Designing a minibinder against a Lactobacillales dehydratase

An exposed strand edge beside a helix poses a double chemical problem: a binder must satisfy backbone hydrogen bonds while fitting side chains against a mixed polar and greasy surface. The target here was a 3-hydroxymyristoyl/3-hydroxydecanoyl-(acyl carrier protein) dehydratase from Lactobacillales. All structures and binding outcomes below were computed, not measured.

Target sequence: MKKFSKAISLGNPTFPGALTVEALAQTGAVALLSMPEFKGKTAYFGGIKKARYRRMVRPGDQLRLEVTLDRLRGPIGTGKGIVWVGDKKATTAELTFIIGD

Starting binder: MSLFKKVLEEILEKAKKNGNEDAVEFVEALLKMKNGPFKKSQIVAILLILEQPELEIVEKDGKKIVIINKKVPPKEEMDRYMKLAEEIEKEQ

Backbone model:
Amino acid sequence: MKKFSKAISLGNPTFPGALTVEALAQTGAVALLSMPEFKGKTAYFGGIKKARYRRMVRPGDQLRLEVTLDRLRGPIGTGKGIVWVGDKKATTAELTFIIGD
Amino acid sequence: MSLFKKVLEEILEKAKKNGNEDAVEFVEALLKMKNGPFKKSQIVAILLILEQPELEIVEKDGKKIVIINKKVPPKEEMDRYMKLAEEIEKEQ
């Protein structure tokens, strides 16, 4: 009996929910590269930390993806991502990016 | 030319035709990325964002906040994205 698989099935993200973190990452990378000082540079996704999936995301939901970019420390950018469904958080995460040539 | 680049260029042409300047800038940035190979989930997320993006950038306390509004598409459209992303991933 898989005792811990029950916890996975209760309110954990489905496939659309898991994509919200990837969408946050891509939103942040593009936002970074759209800034004048970084236009023409390459951004690599460095990682996801402290990801939380607070509620399921279903087809038809209206999402608001918010990425807040912090200041760079050398070649490393960081940000915080939130995915909203209505006035409730569905996903939160901390994001890192690496800025290249 | 890779399948992913062809797909992005088709999206770019459509964005230009529709006068969607935010989408044009977004896709042009992606075309200049030297990342790769992309995983299927990354490709799906990119395709999802590029369909009719509503982008807003707000600056607060010296930090930029980027907002995208997106309706989660129906299963049929998600299946189409998944199939295309799988083909792109295999080619890489």
């Amino acid at each position: 009996m898989k005792k811990f698989s029950k916890a996975i099935s209760l309110g954990n993200p489905t496939f659309p929910g898991a994509l919200t973190v990837e969408a946050l990452a891509q939103t942040g990378a593009v936002a970074l590269l759209s800034m004048p000082e970084f236009k023409g540079k390459t951004a690599y996704f460095g990682g996801i930390k402290k990801a939380r999936y607070r509620r399921m995301v279903r087809p038809g939901d209206q999402l608001r993806l918010e990425v807040t970019l912090d200041r760079l420390r050398g070649p490393i950018g960081t940000g915080k991502g939130i995915v909203w469904v209505g006035d409730k958080k569905a996903t939160t995460a901390e994001l890192t990016f690496i800025i290249g040539d | 030319m890779s399948l992913f680049k062809k797909v992005l260029e088709e999206i770019l042409e459509k964005a230009k035709k529709n006068g969607n300047e935010d989408a044009v800038e977004f896709v042009e940035a992606l075309l200049k990325m030297k990342n790769g190979p992309f995983k299927k989930s990354q490709i799906v997320a990119i395709l999802l964002i590029l369909e009719q993006p509503e982008l807003e950038i707000v600056e607060k306390d010296g930090k930029k906040i980027v907002i995208i509004n997106k309706k989660v598409p129906p299963k049929e459209e998600m299946d189409r994205y998944m199939k295309l992303a799988e083909e792109i991933e295999k080619e890489q």

The 92-residue starting binder, the first incumbent, paired its second strand with target residues 60 to 69 and laid two helices against the target helix running through Thr27. Each candidate was made by editing the incumbent.

The first candidate had arginine in place of Ala29, valine in place of Leu30 and glutamate in place of Lys64. Predicted binding was essentially unchanged. Arg29 reached target Ser34, but the shorter valine withdrew from target Val30, and Glu64 lost target Met35 and the backbone hydrogen bond to Leu69. The incumbent stayed.

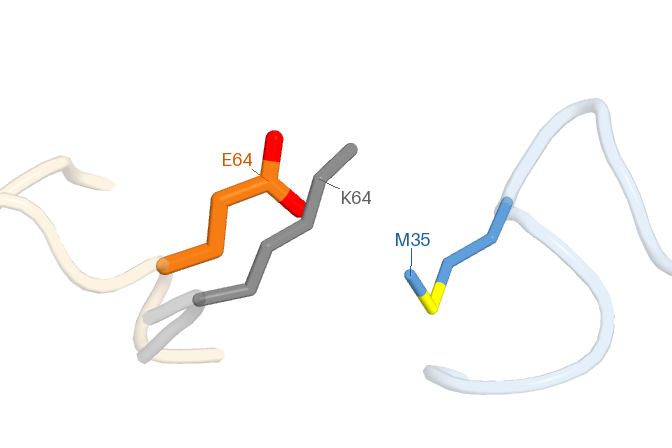
Glutamate in place of Lys64 near target Met35, with the old side chain gray, the new one orange and target residues blue. Each close-up shows one of several predicted models, with close polar atoms joined by dashes; some don't hold up in repeat predictions, and the text doesn't count them.

With glutamine in place of Met33, leucine in place of Lys64 and glutamate in place of Met82, modelled affinity seemed higher. Leu64 kept the strand pairing and added target Ala31 and Leu69 to its Met35 contact, plausibly suiting that greasy patch. Gln33 still touched target Leu33, and position 82 remained off the interface. All three edits were carried forward together.

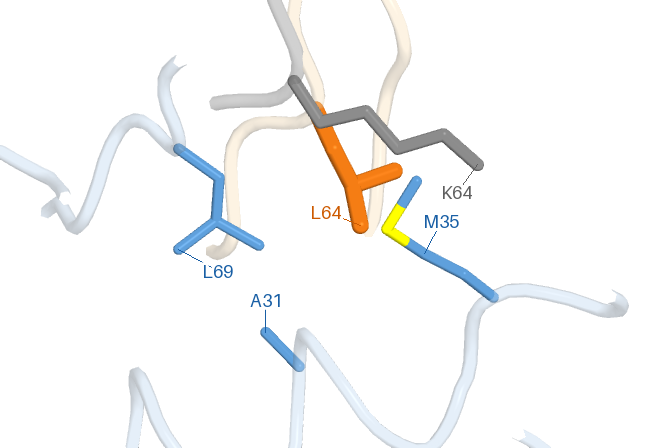
Leucine in place of Lys64, with target Ala31, Met35 and Leu69.

Under glutamine in place of Ile68, computed affinity moved downward. The backbone bond to target Leu65 survived, but side-chain packing against Thr27 and Leu65 vanished. A polar amide probably suited this spot between helix and strand poorly, and the edit was dropped.

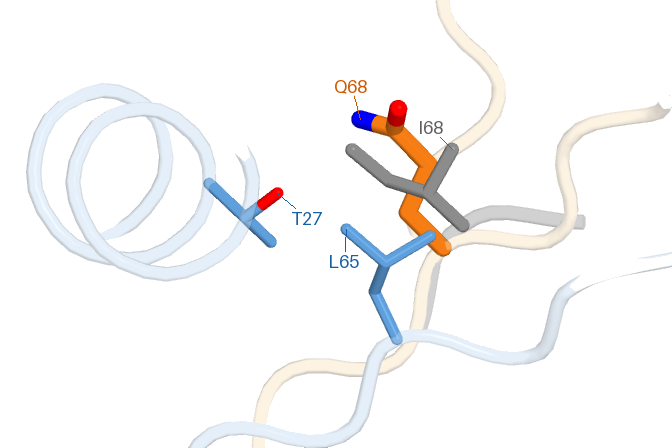
Glutamine in place of Ile68, with target Thr27 and Leu65.

Predicted binding after proline in place of both Ala29 and Val72 was greatly reduced. No reliable complex emerged. Proline lacks an amide hydrogen, so it could have disrupted either the helix at 29 or the backbone bonds from 72 to target Gly60 and Asp61. Neither edit was kept.

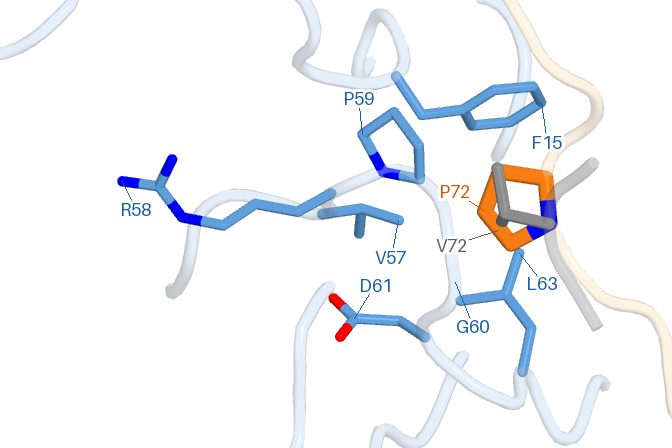
Proline in place of Val72, with target Phe15, Val57 through Asp61, and Leu63.

A candidate with glutamate in place of Lys63 and alanine in place of Lys71 had lower expected affinity than the incumbent and was discarded. A salt bridge to target Asp70 became a meeting of like charges, while Ala71 lost target Gly60. Either could have contributed.

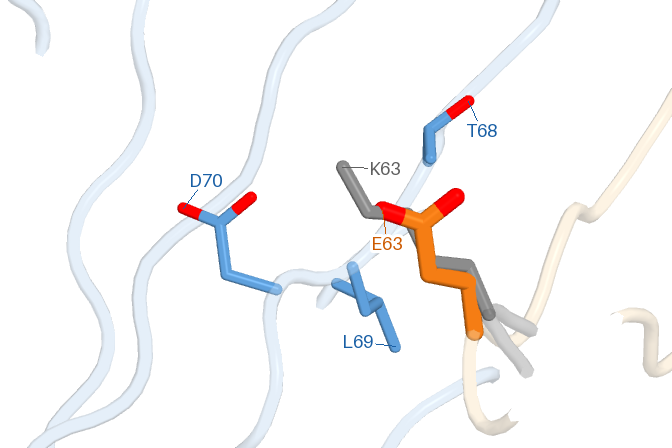
Glutamate in place of Lys63, with target Thr68, Leu69 and Asp70.

Alanine in place of Val72 moved modelled affinity upward. It gave up target Arg58 but kept both backbone bonds and the packing on Phe15, Pro59 and Leu63. Binder Pro73 gained target Phe15, and binder Ile49 gained Gln26 and Thr27, suggesting that the smaller side chain let the binder settle closer. This became the incumbent.

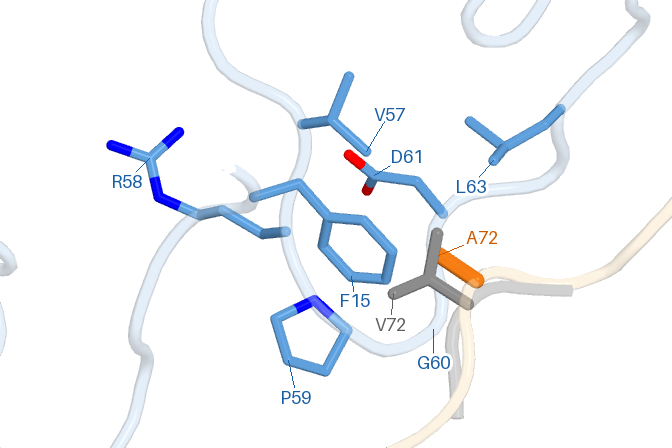
Alanine in place of Val72, with target Phe15, Val57 through Asp61, and Leu63.

Binding after threonine in place of Ile67 was predicted to be about the same. Both residues touched target Arg64, and both are beta-branched, a shape that suits strands. The incumbent kept its isoleucine.

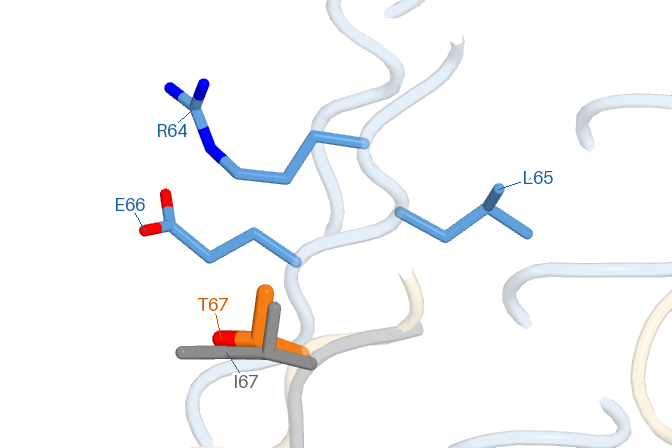
Threonine in place of Ile67, with target Arg64, Leu65 and Glu66.

With glutamine in place of Asn69, computed affinity again seemed to match the incumbent's. The longer amide reached target Arg64, but binder Lys71 and Ala72 each lost a contact, perhaps cancelling the gain. The edit was not retained.

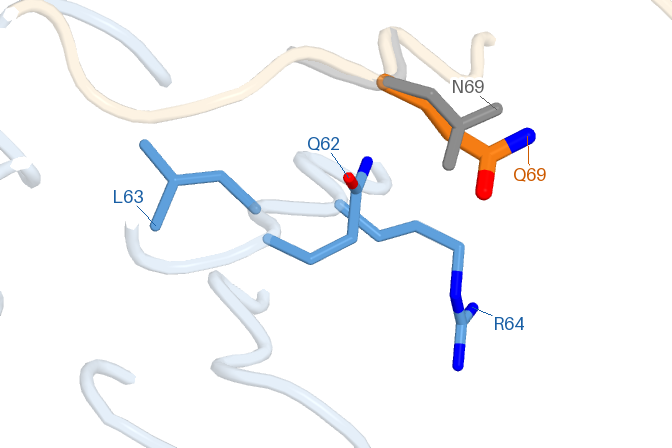
Glutamine in place of Asn69, with target Gln62, Leu63 and Arg64.

Under serine in place of Pro73, expected affinity fell steeply. Proline had rested against target Phe15, which serine only grazed. The ring probably supplied both a nonpolar surface and stiffness in the loop leaving the strand. Proline stayed.

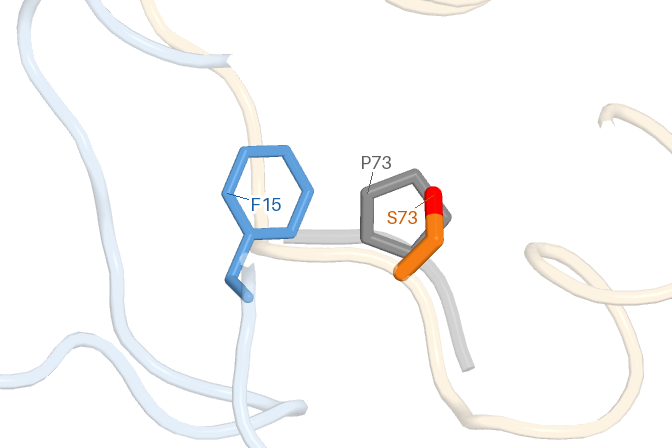
Serine in place of Pro73, with target Phe15.

Predicted binding improved with leucine in place of Ile46 and phenylalanine in place of Leu48. Leu46 maintained the contact with target Gln26. Phe48 kept target Phe15 and exchanged Leu19 for Ala23 and Leu65, so its ring may have filled this hydrophobic space better. Neither edit was tested alone, and both joined the incumbent.

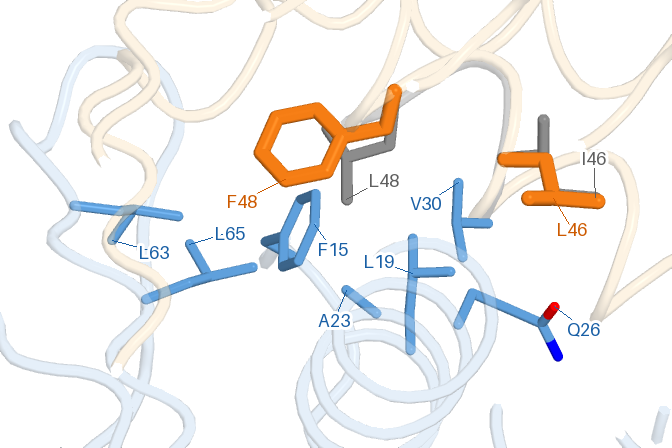
Leucine in place of Ile46 and phenylalanine in place of Leu48, with target Phe15, Leu19, Ala23, Gln26 and Leu65 among the residues drawn.

Leucine in place of Ala29, tyrosine in place of Phe38 and arginine in place of Lys63 gave a modelled affinity much like the incumbent's. Leu29 touched the same target residues, Leu33 and Ser34, and position 38 made no lasting contact. Arg63 lacked the salt bridge to target Asp70, hinting that it was dispensable. None was adopted.

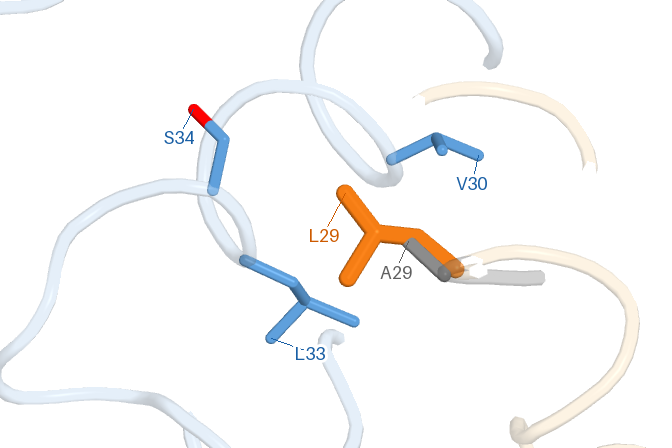
Leucine in place of Ala29, with target Val30, Leu33 and Ser34.

With lysine in place of both Asn35 and Gly36, and proline in place of Lys75, computed affinity rose. Position 35 lost its faint contacts, but Lys36 and binder Gln33 both gained packing on target Thr42 and hydrogen bonds to the Ala43 backbone, possibly anchoring their loop. Position 75 shifted from target Pro13 to Pro59. This candidate became the incumbent.

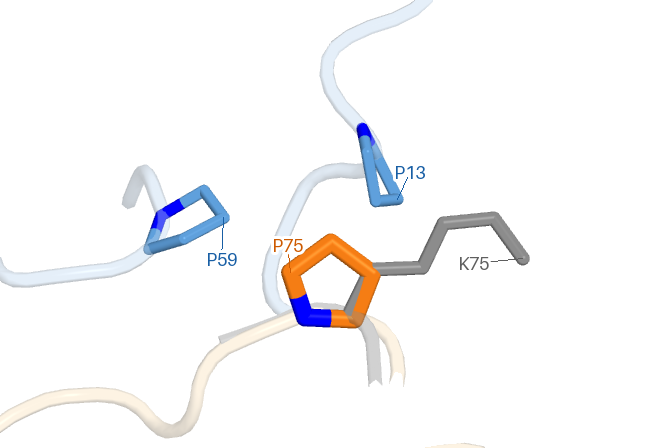
Proline in place of Lys75, with target Pro13 and Pro59.

Binding after glutamate in place of Phe48, isoleucine in place of Val66 and histidine in place of Lys71 was predicted to be far weaker. No dependable arrangement was found, so contacts could not explain it. Burying a charge against target Phe15 and Leu65 was a likely cost, though Ile66 might also have crowded target Thr27. All three were discarded.

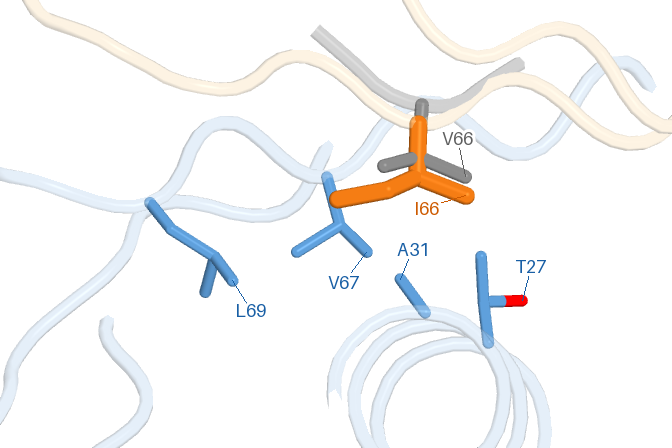
Isoleucine in place of Val66, with target Thr27, Ala31, Val67 and Leu69.

The candidate with glutamine in place of Lys32 and leucine in place of Ile49 had a much lower expected affinity. Gln32 removed a like-charge approach to target Lys39, but Leu49 kept only target Ala23, losing Gln26 and Thr27, and binder Gln33 lost its hydrogen bond. Isoleucine's branching may have fitted the helix better. The incumbent stayed.

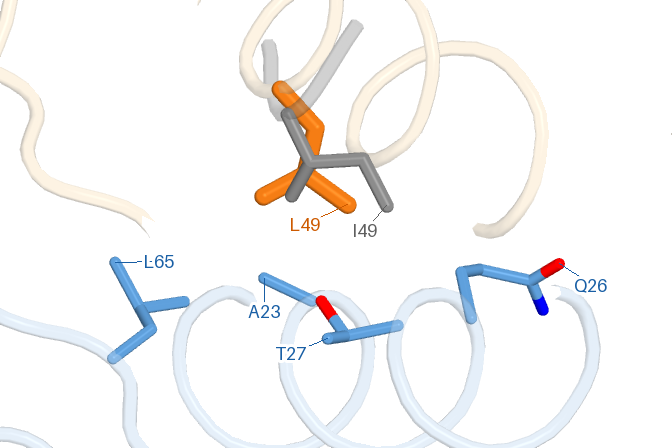
Leucine in place of Ile49, with target Ala23, Gln26, Thr27 and Leu65.

Under asparagine in place of Lys32, lysine in place of Pro37 and tyrosine in place of Phe38, modelled affinity did not appreciably move. Positions 37 and 38 stayed peripheral. Losing the charge near target Lys39 brought no evident benefit or harm, which cast more suspicion on Leu49 in the preceding candidate. These edits were left behind.

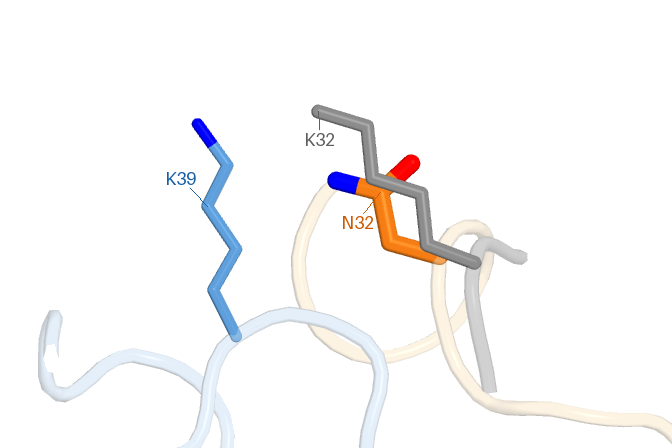
Asparagine in place of Lys32, with target Lys39.

Predicted binding declined with arginine in place of Lys63, proline in place of Leu64 and valine in place of Pro75. The salt bridge to target Asp70 and backbone bond to Leu69 persisted, while Val75 traded target Pro59 for Ile8. The contacts gave no clear cause, though proline may have strained the strand. The candidate was set aside.

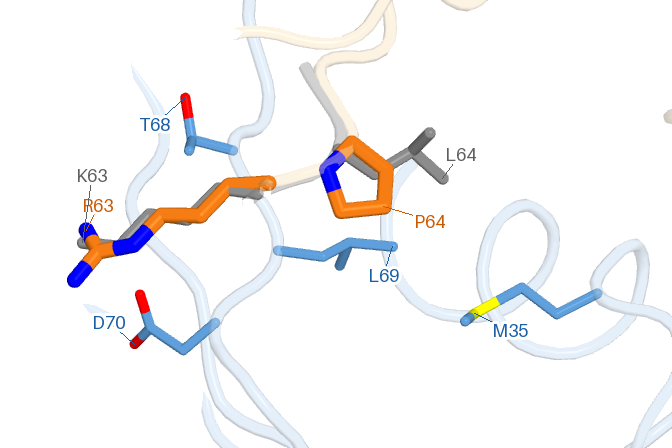
Arginine in place of Lys63 and proline in place of Leu64, with target Met35, Thr68, Leu69 and Asp70.

Methionine in place of Lys34, arginine in place of Pro73 and phenylalanine in place of Met78 appeared to lower computed affinity. Phe78 added target Ile8 to its Phe15 and Leu19 contacts, but Met34 lost target Asp101. Arg73, like serine earlier, scarcely reached target Phe15, a plausible contributor. The incumbent stood.

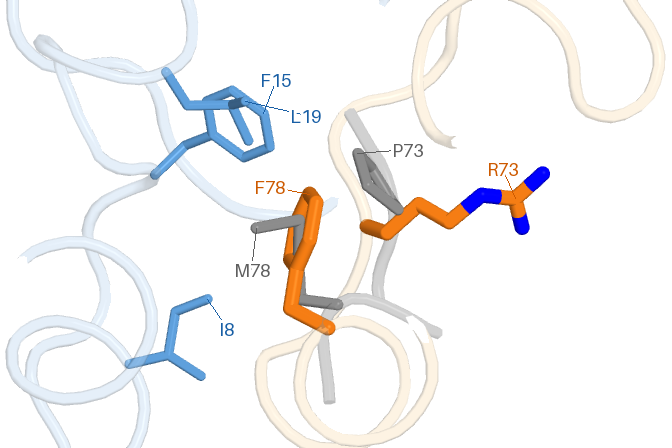
Arginine in place of Pro73 and phenylalanine in place of Met78, with target Ile8, Phe15 and Leu19.

The best design overall carried the edits to Gln33, Lys35, Lys36, Leu46, Phe48, Leu64, Ala72, Pro75 and Glu82. It had a confidently modelled interface and was predicted to bind far better than the start.

Final binder: MSLFKKVLEEILEKAKKNGNEDAVEFVEALLKQKKKPFKKSQIVALLFILEQPELEIVEKDGKLIVIINKKAPPPEEMDRYEKLAEEIEKEQ

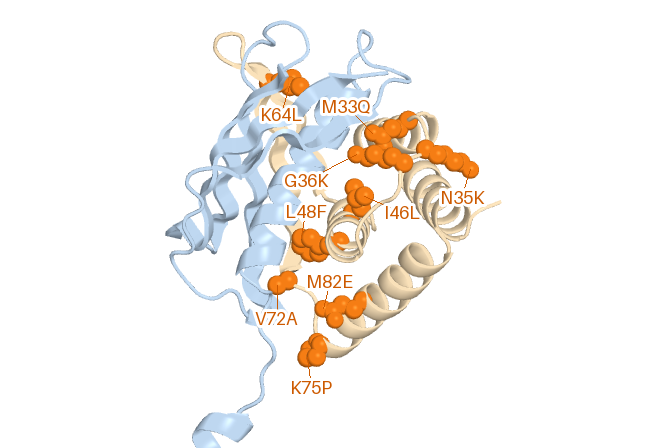
The final complex, with the target pale blue, the binder pale orange and side chains that differ from the start as orange spheres.

The predictions favored a binder strand paired through positions 64, 66, 68, 70 and 72, with hydrophobic Ile68 against target Thr27, small Ala72 beside the target's Pro59 turn, and Pro73 on target Phe15. These three preferences rested on single edits. Grouped edits suggested leucine at 64, an aromatic ring at 48, isoleucine at 49, and polar residues at 33 and 36 bonding to the target's Ala43 backbone. Positions 67 and 69 tolerated the polar replacements tried. The predictions argued against a polar side chain at 68 or replacing Pro73 and, less certainly, against acids at 48 or 63 and proline within the paired strand.